User: The target is the DNA sulfur modification protein DndE from Poribacteria bacterium.

Target sequence: MRLNRIQISEDSRNKLSILKGRTGLLPNVLSRIGLMLSLTEANEPVLDVDTTDGSEFNRFTLMGEWDSLIIALLEERGSVNGMIKDNDTLVKYFRAHLNRGVLLLYSRVKGIEDLVNLLP

Starting minibinder: MNIEEIRKRIYELLKEKLKEVGISEEDIDYLVKHKKGVYGKVVLQLLIGEELGIPKEELAAIIEEIIEEED

Co-folded model of the target and the binder:
């Protein structure tokens, strides 16, 4: 799998910085929470918005011990829904969910206490 | 990896995480067999609980409610 380095948009990088201030959590922790939040949304993220001017993460640092489980969930959903055909589309799908996840967190989380309210 | 192999991997990894929190084998089996639609919510809750240090008993109760949700 060719996901060793993952880019995020500049908009997502800026939102992660704001979220760190709001929550005290590091960007890698916020990113993996956001990614999973995006995977709970029924609608697929928009893939045609691609900005390569943002930050780059090492996947191991980003995902930590959750790497295998979250990637498998992403692959399962993307394969079933026809969003993943090869490594290039896998990378785009991962990035789309990550960027959407950060946006969802930004809109829903004003402080660390809001993380417990993300789930109904 | 084909879809069946991916799903087996998800099951093995998710089962391990759920056992660590204390979810019963019966509820794990039910989730795996009947509630694939809530895997994302379950994993998100496990992730948040670990990062925020939520006590395992409290986290297990929240996850049990997700497993028991009506469709």
């Amino acid at each position: 799998m060719r996901l060793n380095r993952i880019q995020i948009s500049e908009d997502s990088r800026n939102k992660l910085s704001i979220l760190k201030g709001r929550t005290g959590l590091l960007p890698n922790v916020l990113s993996r929470i956001g990614l999973m939040l995006s995977l709970t949304e029924a609608n697929e993220p928009v893939l045609d918005v691609d900005t390569t001017d943002g930050s780059e993460f090492n996947r191991f640092t980003l995902m930590g011990e959750w790497d295998s489980l979250i990637i498998a969930l992403l692959e399962e959903r993307g394969s079933v829904n026809g969003m993943i055909k090869d490594n290039d589309t896998l990378v785009k799908y991962f990035r789309a969910h990550l960027n959407r996840g950060v946006l969802l967190l930004y809109s829903r989380v004003k402080g660390i206490e809001d993380l417990v309210n993300l789930l109904p | 990896m084909n879809i069946e192999e991916i799903r087996k991997r998800i099951y093995e990894l998710l089962k391990e995480k759920l056992k660590e929190v204390g979810i019963s084998e019966e509820d794990i089996d039910y989730l795996v067999k009947h509630k694939k639609g809530v895997y994302g919510k379950v994993v998100l809750q496990l992730l948040i609980g670990e990062e925020l240090g939520i006590p395992k008993e409290e986290l297990a109760a929240i996850i049990e409610e997700i497993i028991e949700e009506e469709d």

Advisor: Every structure here is predicted, and the outcomes are computed from those structures rather than measured.

User: The first trial makes the binder substitutions I6→Y and E51→W. I6 lies against target A72, E75 and E76, while E51 touches target V29 and forms a salt bridge with R32. What happens?

Advisor: The design ranks far worse, so the start remains the running best. Y6 trades target A72 for S79. W51 meets target L25 and V29 but cannot form the salt bridge. Either bulky ring could be responsible.

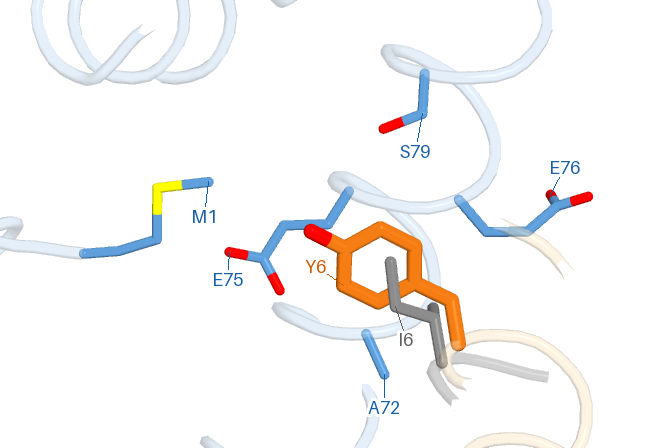
I6→Y near target A72, E75, E76 and S79, with old side chains gray, new ones orange and target residues blue. The close-ups each come from a single predicted structure, whose polar contacts are dashed; the description keeps to bonds found in a majority of the models.

User: What about G40→P and Q45→A in helix 3? G40 grazes target M36 and T40, and Q45 rests on target L119.

Advisor: This ranks better and becomes the running best. P40 sits against target L39 and T40, while A45 only brushes L119. Proline may add nonpolar surface and stiffen the backbone, though neither substitution is tested alone. Binder E51 loses its salt bridge, so that pairing seems dispensable.

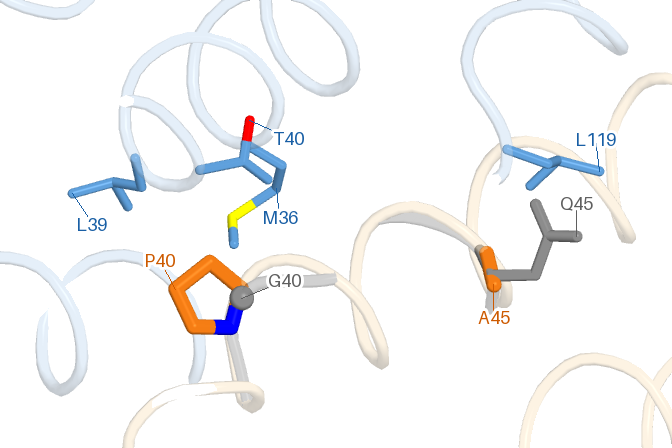
G40→P and Q45→A with target M36, L39, T40 and L119.

User: With those carried forward, how do R9→E and K41→Y fare? In the starting design R9 hydrogen-bonds to target S68; K41 now touches target T40 and P120.

Advisor: The ranking is about the same, so neither is kept. E9 skims target S68 and A72, and Y41 retains lysine's partners. Neither positive charge appears essential.

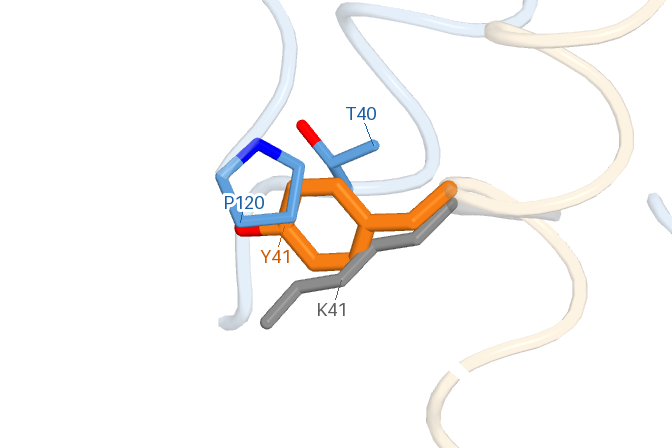
K41→Y beside target T40 and P120.

User: And R7→Y with K17→R? R7 forms a salt bridge with target E76. K17 forms one with target E65 and touches W66.

Advisor: Little changes, and the running best stands. Y7 hydrogen-bonds to target E76, and R17 to the backbone of E65 while still touching W66. Hydrogen bonds may compensate for the salt bridges.

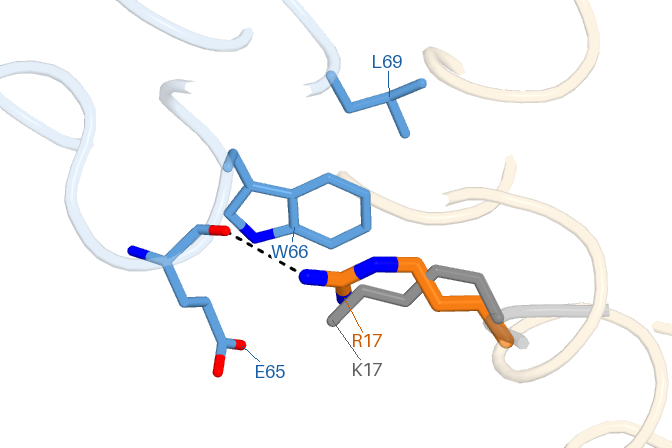
K17→R with target E65, W66 and L69.

User: Next come V43→I and L44→P. V43 nestles among target M36, W66, L69 and L73, and L44 meets target I33, M36 and L37.

Advisor: That pair ranks worse. I43 keeps only target M36 and L73, and P44 touches M36 and T40. The hydrophobic patch is less well covered, and proline within the helix probably disturbs its backbone hydrogen bonds.

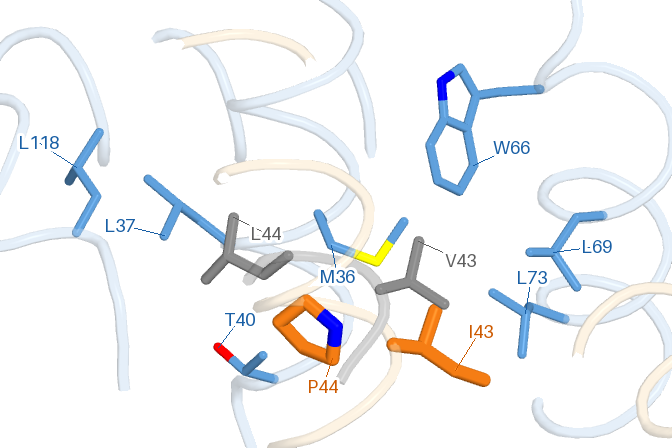
V43→I and L44→P among target M36, L37, T40, W66, L69 and L73.

User: What if I6→Y comes with E50→Q? I6 contacts target A72, E75 and E76. E50 hydrogen-bonds to target W66, near the similarly charged E65.

Advisor: They rank level with the running best and are dropped. Y6 touches target E75 and E76, while Q50 keeps the hydrogen bond without the charge. Tyrosine is tolerated here, pointing to E51→W in the first trial, although the background differs.

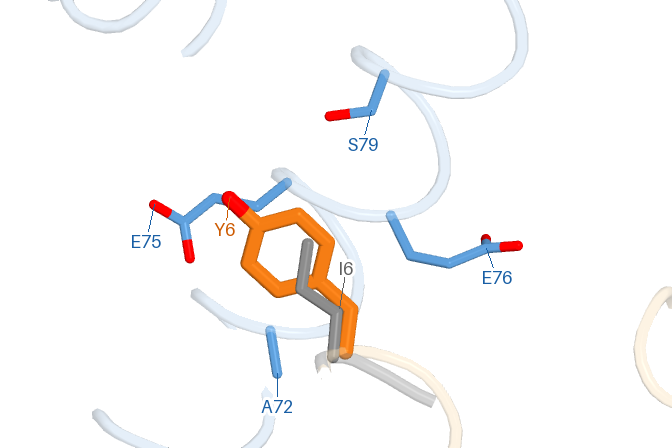
I6→Y with target A72, E75, E76 and S79.

User: How about K41→L and L52→A? K41 borders target T40 and P120, and L52 covers target I112, L115 and V116.

Advisor: There is no clear change. L41 has the same neighbors, whereas A52 just grazes target V116. The leucine's contacts at this end of helix 3 apparently contribute little.

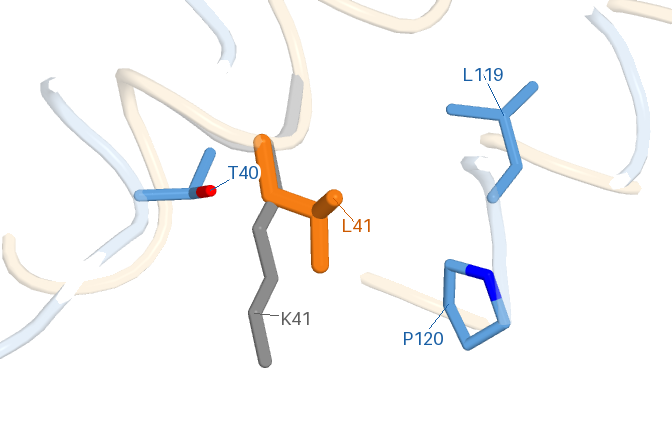
K41→L near target T40, L119 and P120.

User: Consider I10→W and I66→E. I10 sits against target A72, L73 and E76, and the binder's I66, in helix 4, touches target P120.

Advisor: The result ranks worse. W10 keeps those partners and adds a hydrogen bond to target E76, while E66 still reaches P120. The contacts don't explain the decline; crowding by tryptophan or burial of glutamate might.

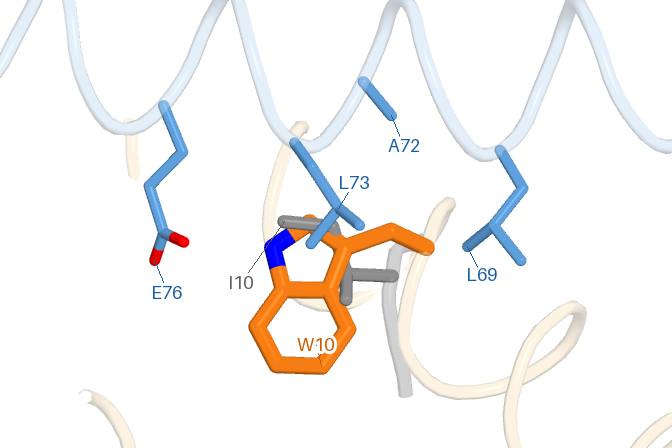
I10→W with target L69, A72, L73 and E76.

User: What of K17→H with K41→L? K17 has its salt bridge to target E65 and touches W66, while K41 adjoins target T40 and P120.

Advisor: The ranking holds steady. H17 keeps target W66 but loses the salt bridge, and L41 keeps both neighbors. Pairing with target E65 looks optional.

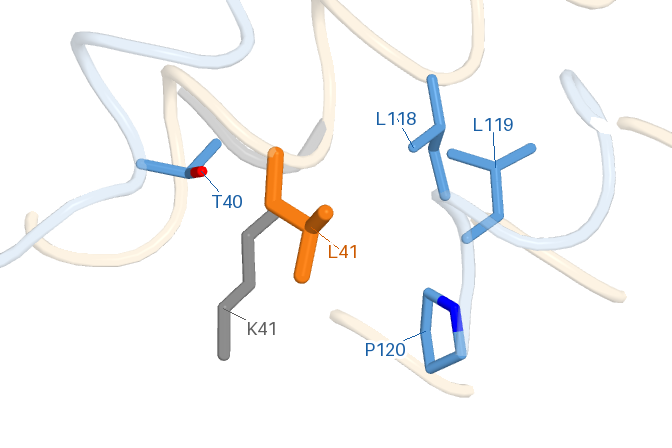
K41→L with target T40, L118, L119 and P120.

User: And I3→L with L52→A? I3 leans on target E76 and V80, and L52 on target I112, L115 and V116.

Advisor: It ranks about the same. L3, similar in size and chemistry, preserves isoleucine's contacts. A52 retains only a faint touch on target V116, again at no evident cost.

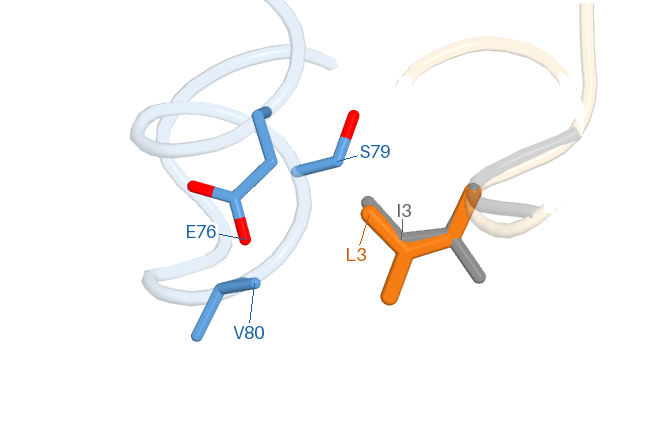
I3→L beside target E76, S79 and V80.

User: Now L13→F and I54→M. L13 contacts target S68 and L69, while I54, in a loop, brushes target L119.

Advisor: Neither better nor worse. F13 meets target E65, W66 and L69, and M54 makes no lasting target contact. Position 13 seems to have room for a ring without profiting from it.

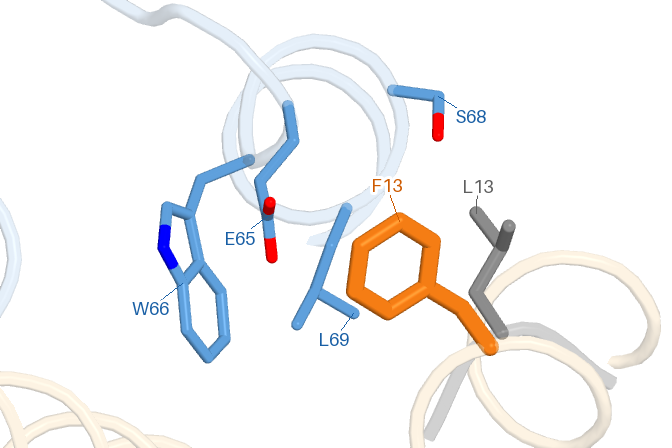
L13→F with target E65, W66, S68 and L69.

User: What do V43→K and L44→F do? V43 touches target M36, W66, L69 and L73, and L44 touches target I33, M36 and L37.

Advisor: They rank far worse. K43 keeps only target L73, whereas F44 retains leucine's partners and adds L118. Placing a charge in a hydrophobic patch is the likelier cause, though the ring may contribute.

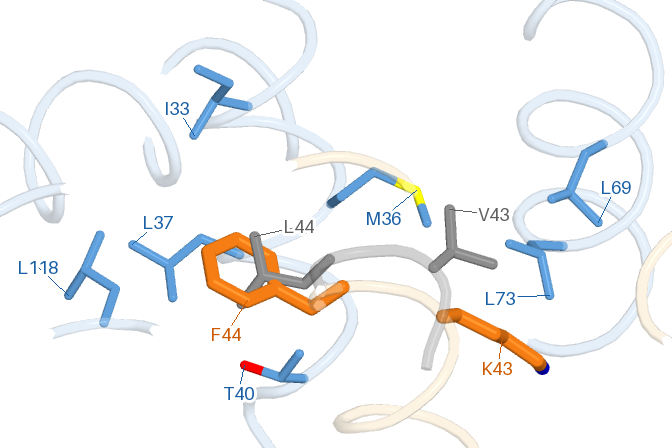
V43→K and L44→F among target I33, M36, L37, L69, L73 and L118.

User: How do L14→W and I62→V compare? L14 rests against target L69, and I62 only just reaches target L119.

Advisor: The design ranks far worse. W14 still touches target L69, and V62 loses its marginal contact. So small a contact change explains little; tryptophan may be too large for the space.

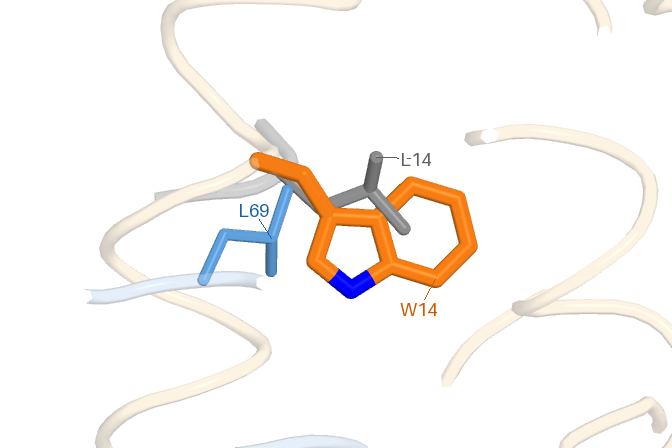
L14→W beside target L69.

User: Take I10→E and L44→V. I10 meets target A72, L73 and E76, and L44 meets target I33, M36 and L37.

Advisor: This one ranks worse. E10 keeps only target A72, and V44 only M36. Glutamate may be repelled by target E76, and valine seems too short to span its patch.

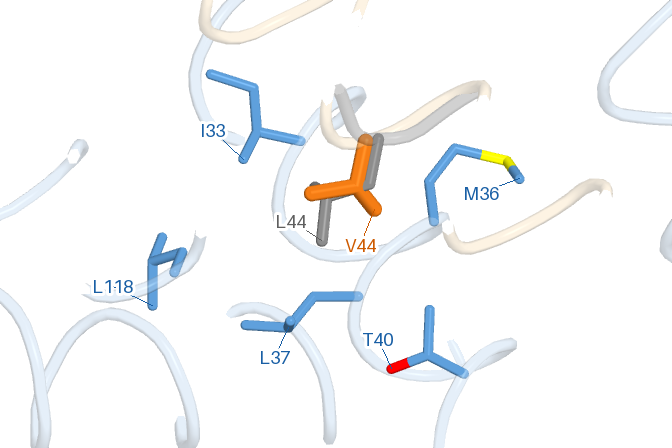
L44→V with target I33, M36, L37, T40 and L118.

User: And I10→Q with L13→V? I10 lies along target A72, L73 and E76, and L13 along target S68 and L69.

Advisor: It also ranks worse. Q10 trades target E76 for L69, and V13 loses S68. With tryptophan, glutamate and glutamine all in poorer designs, position 10 probably prefers a medium aliphatic side chain, though none was isolated.

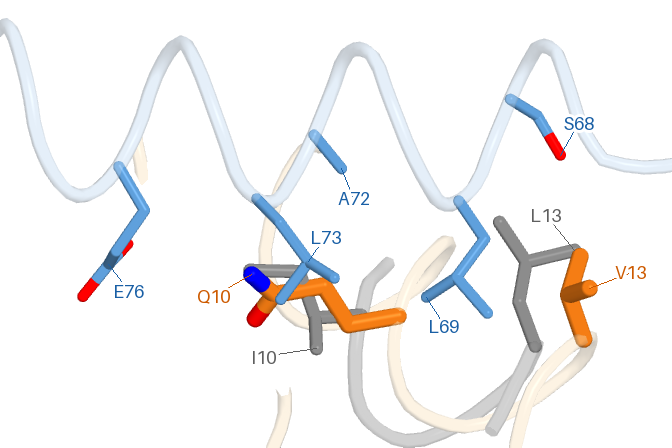
I10→Q and L13→V with target S68, L69, A72, L73 and E76.

User: What about R7→I and L14→K? R7 forms the salt bridge with target E76, and L14 touches target L69.

Advisor: The pair ranks far worse. Neither new residue keeps a consistent target contact. Isoleucine cannot hydrogen-bond to target E76 as arginine and tyrosine can, and lysine is a poor match for nonpolar L69. Either could matter.

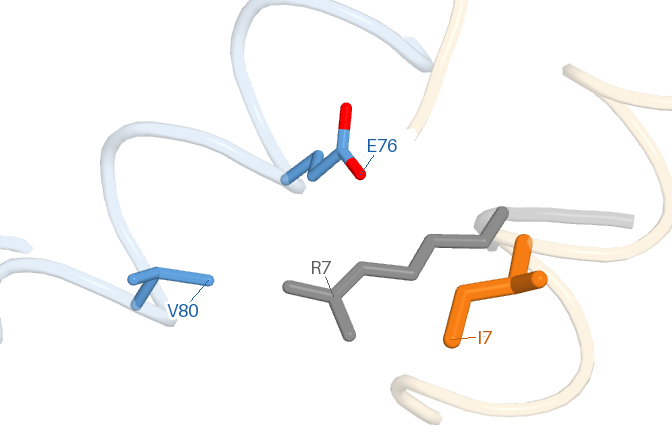
R7→I near target E76 and V80.

User: Then K41→D and L44→M. K41 touches target T40 and P120, and L44 sits against target I33, M36 and L37.

Advisor: This ranks better and is the new running best. D41 keeps only target P120, while M44 holds leucine's partners and extends to L118 and L119. Flexible methionine plausibly fills the patch without phenylalanine's rigid bulk, though aspartate may share the credit.

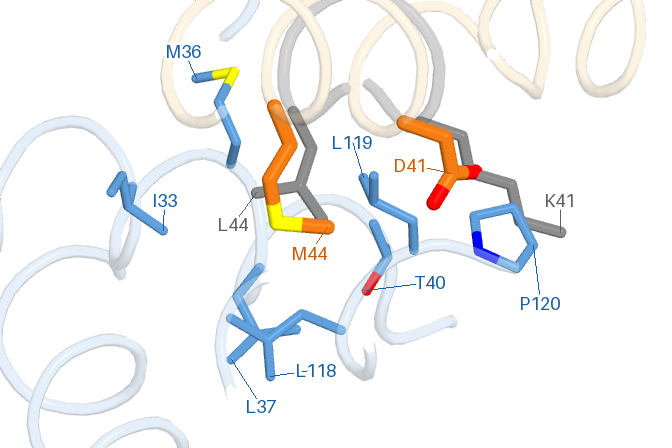
K41→D and L44→M with target I33, M36, L37, L118, L119 and P120.

User: On that design, what about L14→A and E51→D? L14 now only grazes target L69, and E51 touches target V29.

Advisor: The ranking hardly moves, so neither is kept. A14 still skims target L69, and D51 stays on V29. Position 14 thus seems not to need leucine; the earlier declines may reflect added bulk or charge, or the accompanying substitutions.

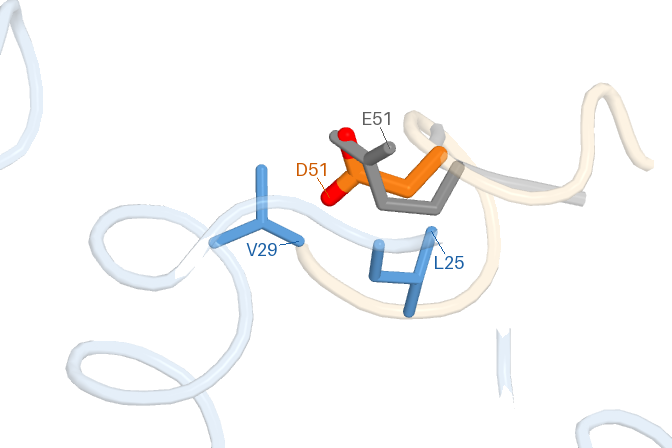
E51→D beside target L25 and V29.

User: Which design is best overall?

Advisor: The one carrying G40→P, Q45→A, K41→D and L44→M, which ranks better than the start and has a confidently predicted interface.

Final sequence: MNIEEIRKRIYELLKEKLKEVGISEEDIDYLVKHKKGVYPDVVMALLIGEELGIPKEELAAIIEEIIEEED

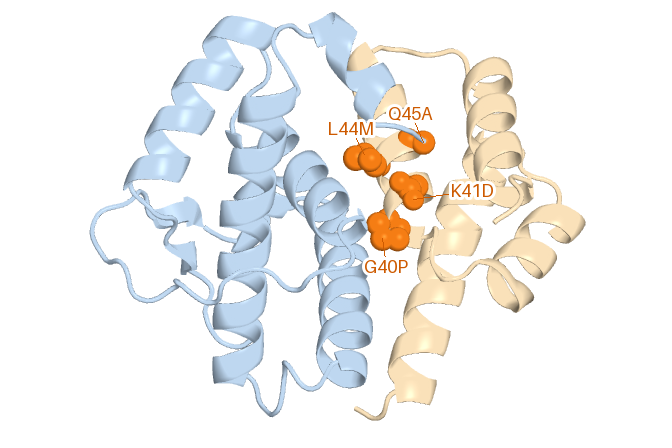
The final complex, with the target pale blue, the binder pale orange and side chains that differ from the start as orange spheres.

User: What does this target want from a binder?

Advisor: The predictions favor nonpolar coverage by binder helices 1 and 3. In helix 3, that means a compact valine at 43 against target M36 and W66, and a flexible methionine at 44 spanning target I33, M36, L37, L118 and L119. Binder L46, L47 and I48 extend this surface but were never varied. Proline at 40 with alanine at 45 is favored as a pair.

In helix 1, the predictions favor isoleucine at 10 against target A72 and L73, a small or medium nonpolar residue at 14, and a hydrogen-bond donor at 7 for target E76. Binder positions 3, 9, 17, 41, 50 and 52 look more forgiving.

Since substitutions always came in pairs, the cautions are inferences: avoid charge at binder positions 10, 14 and 43, tryptophan at 10, 14 and 51, and proline or valine at 44.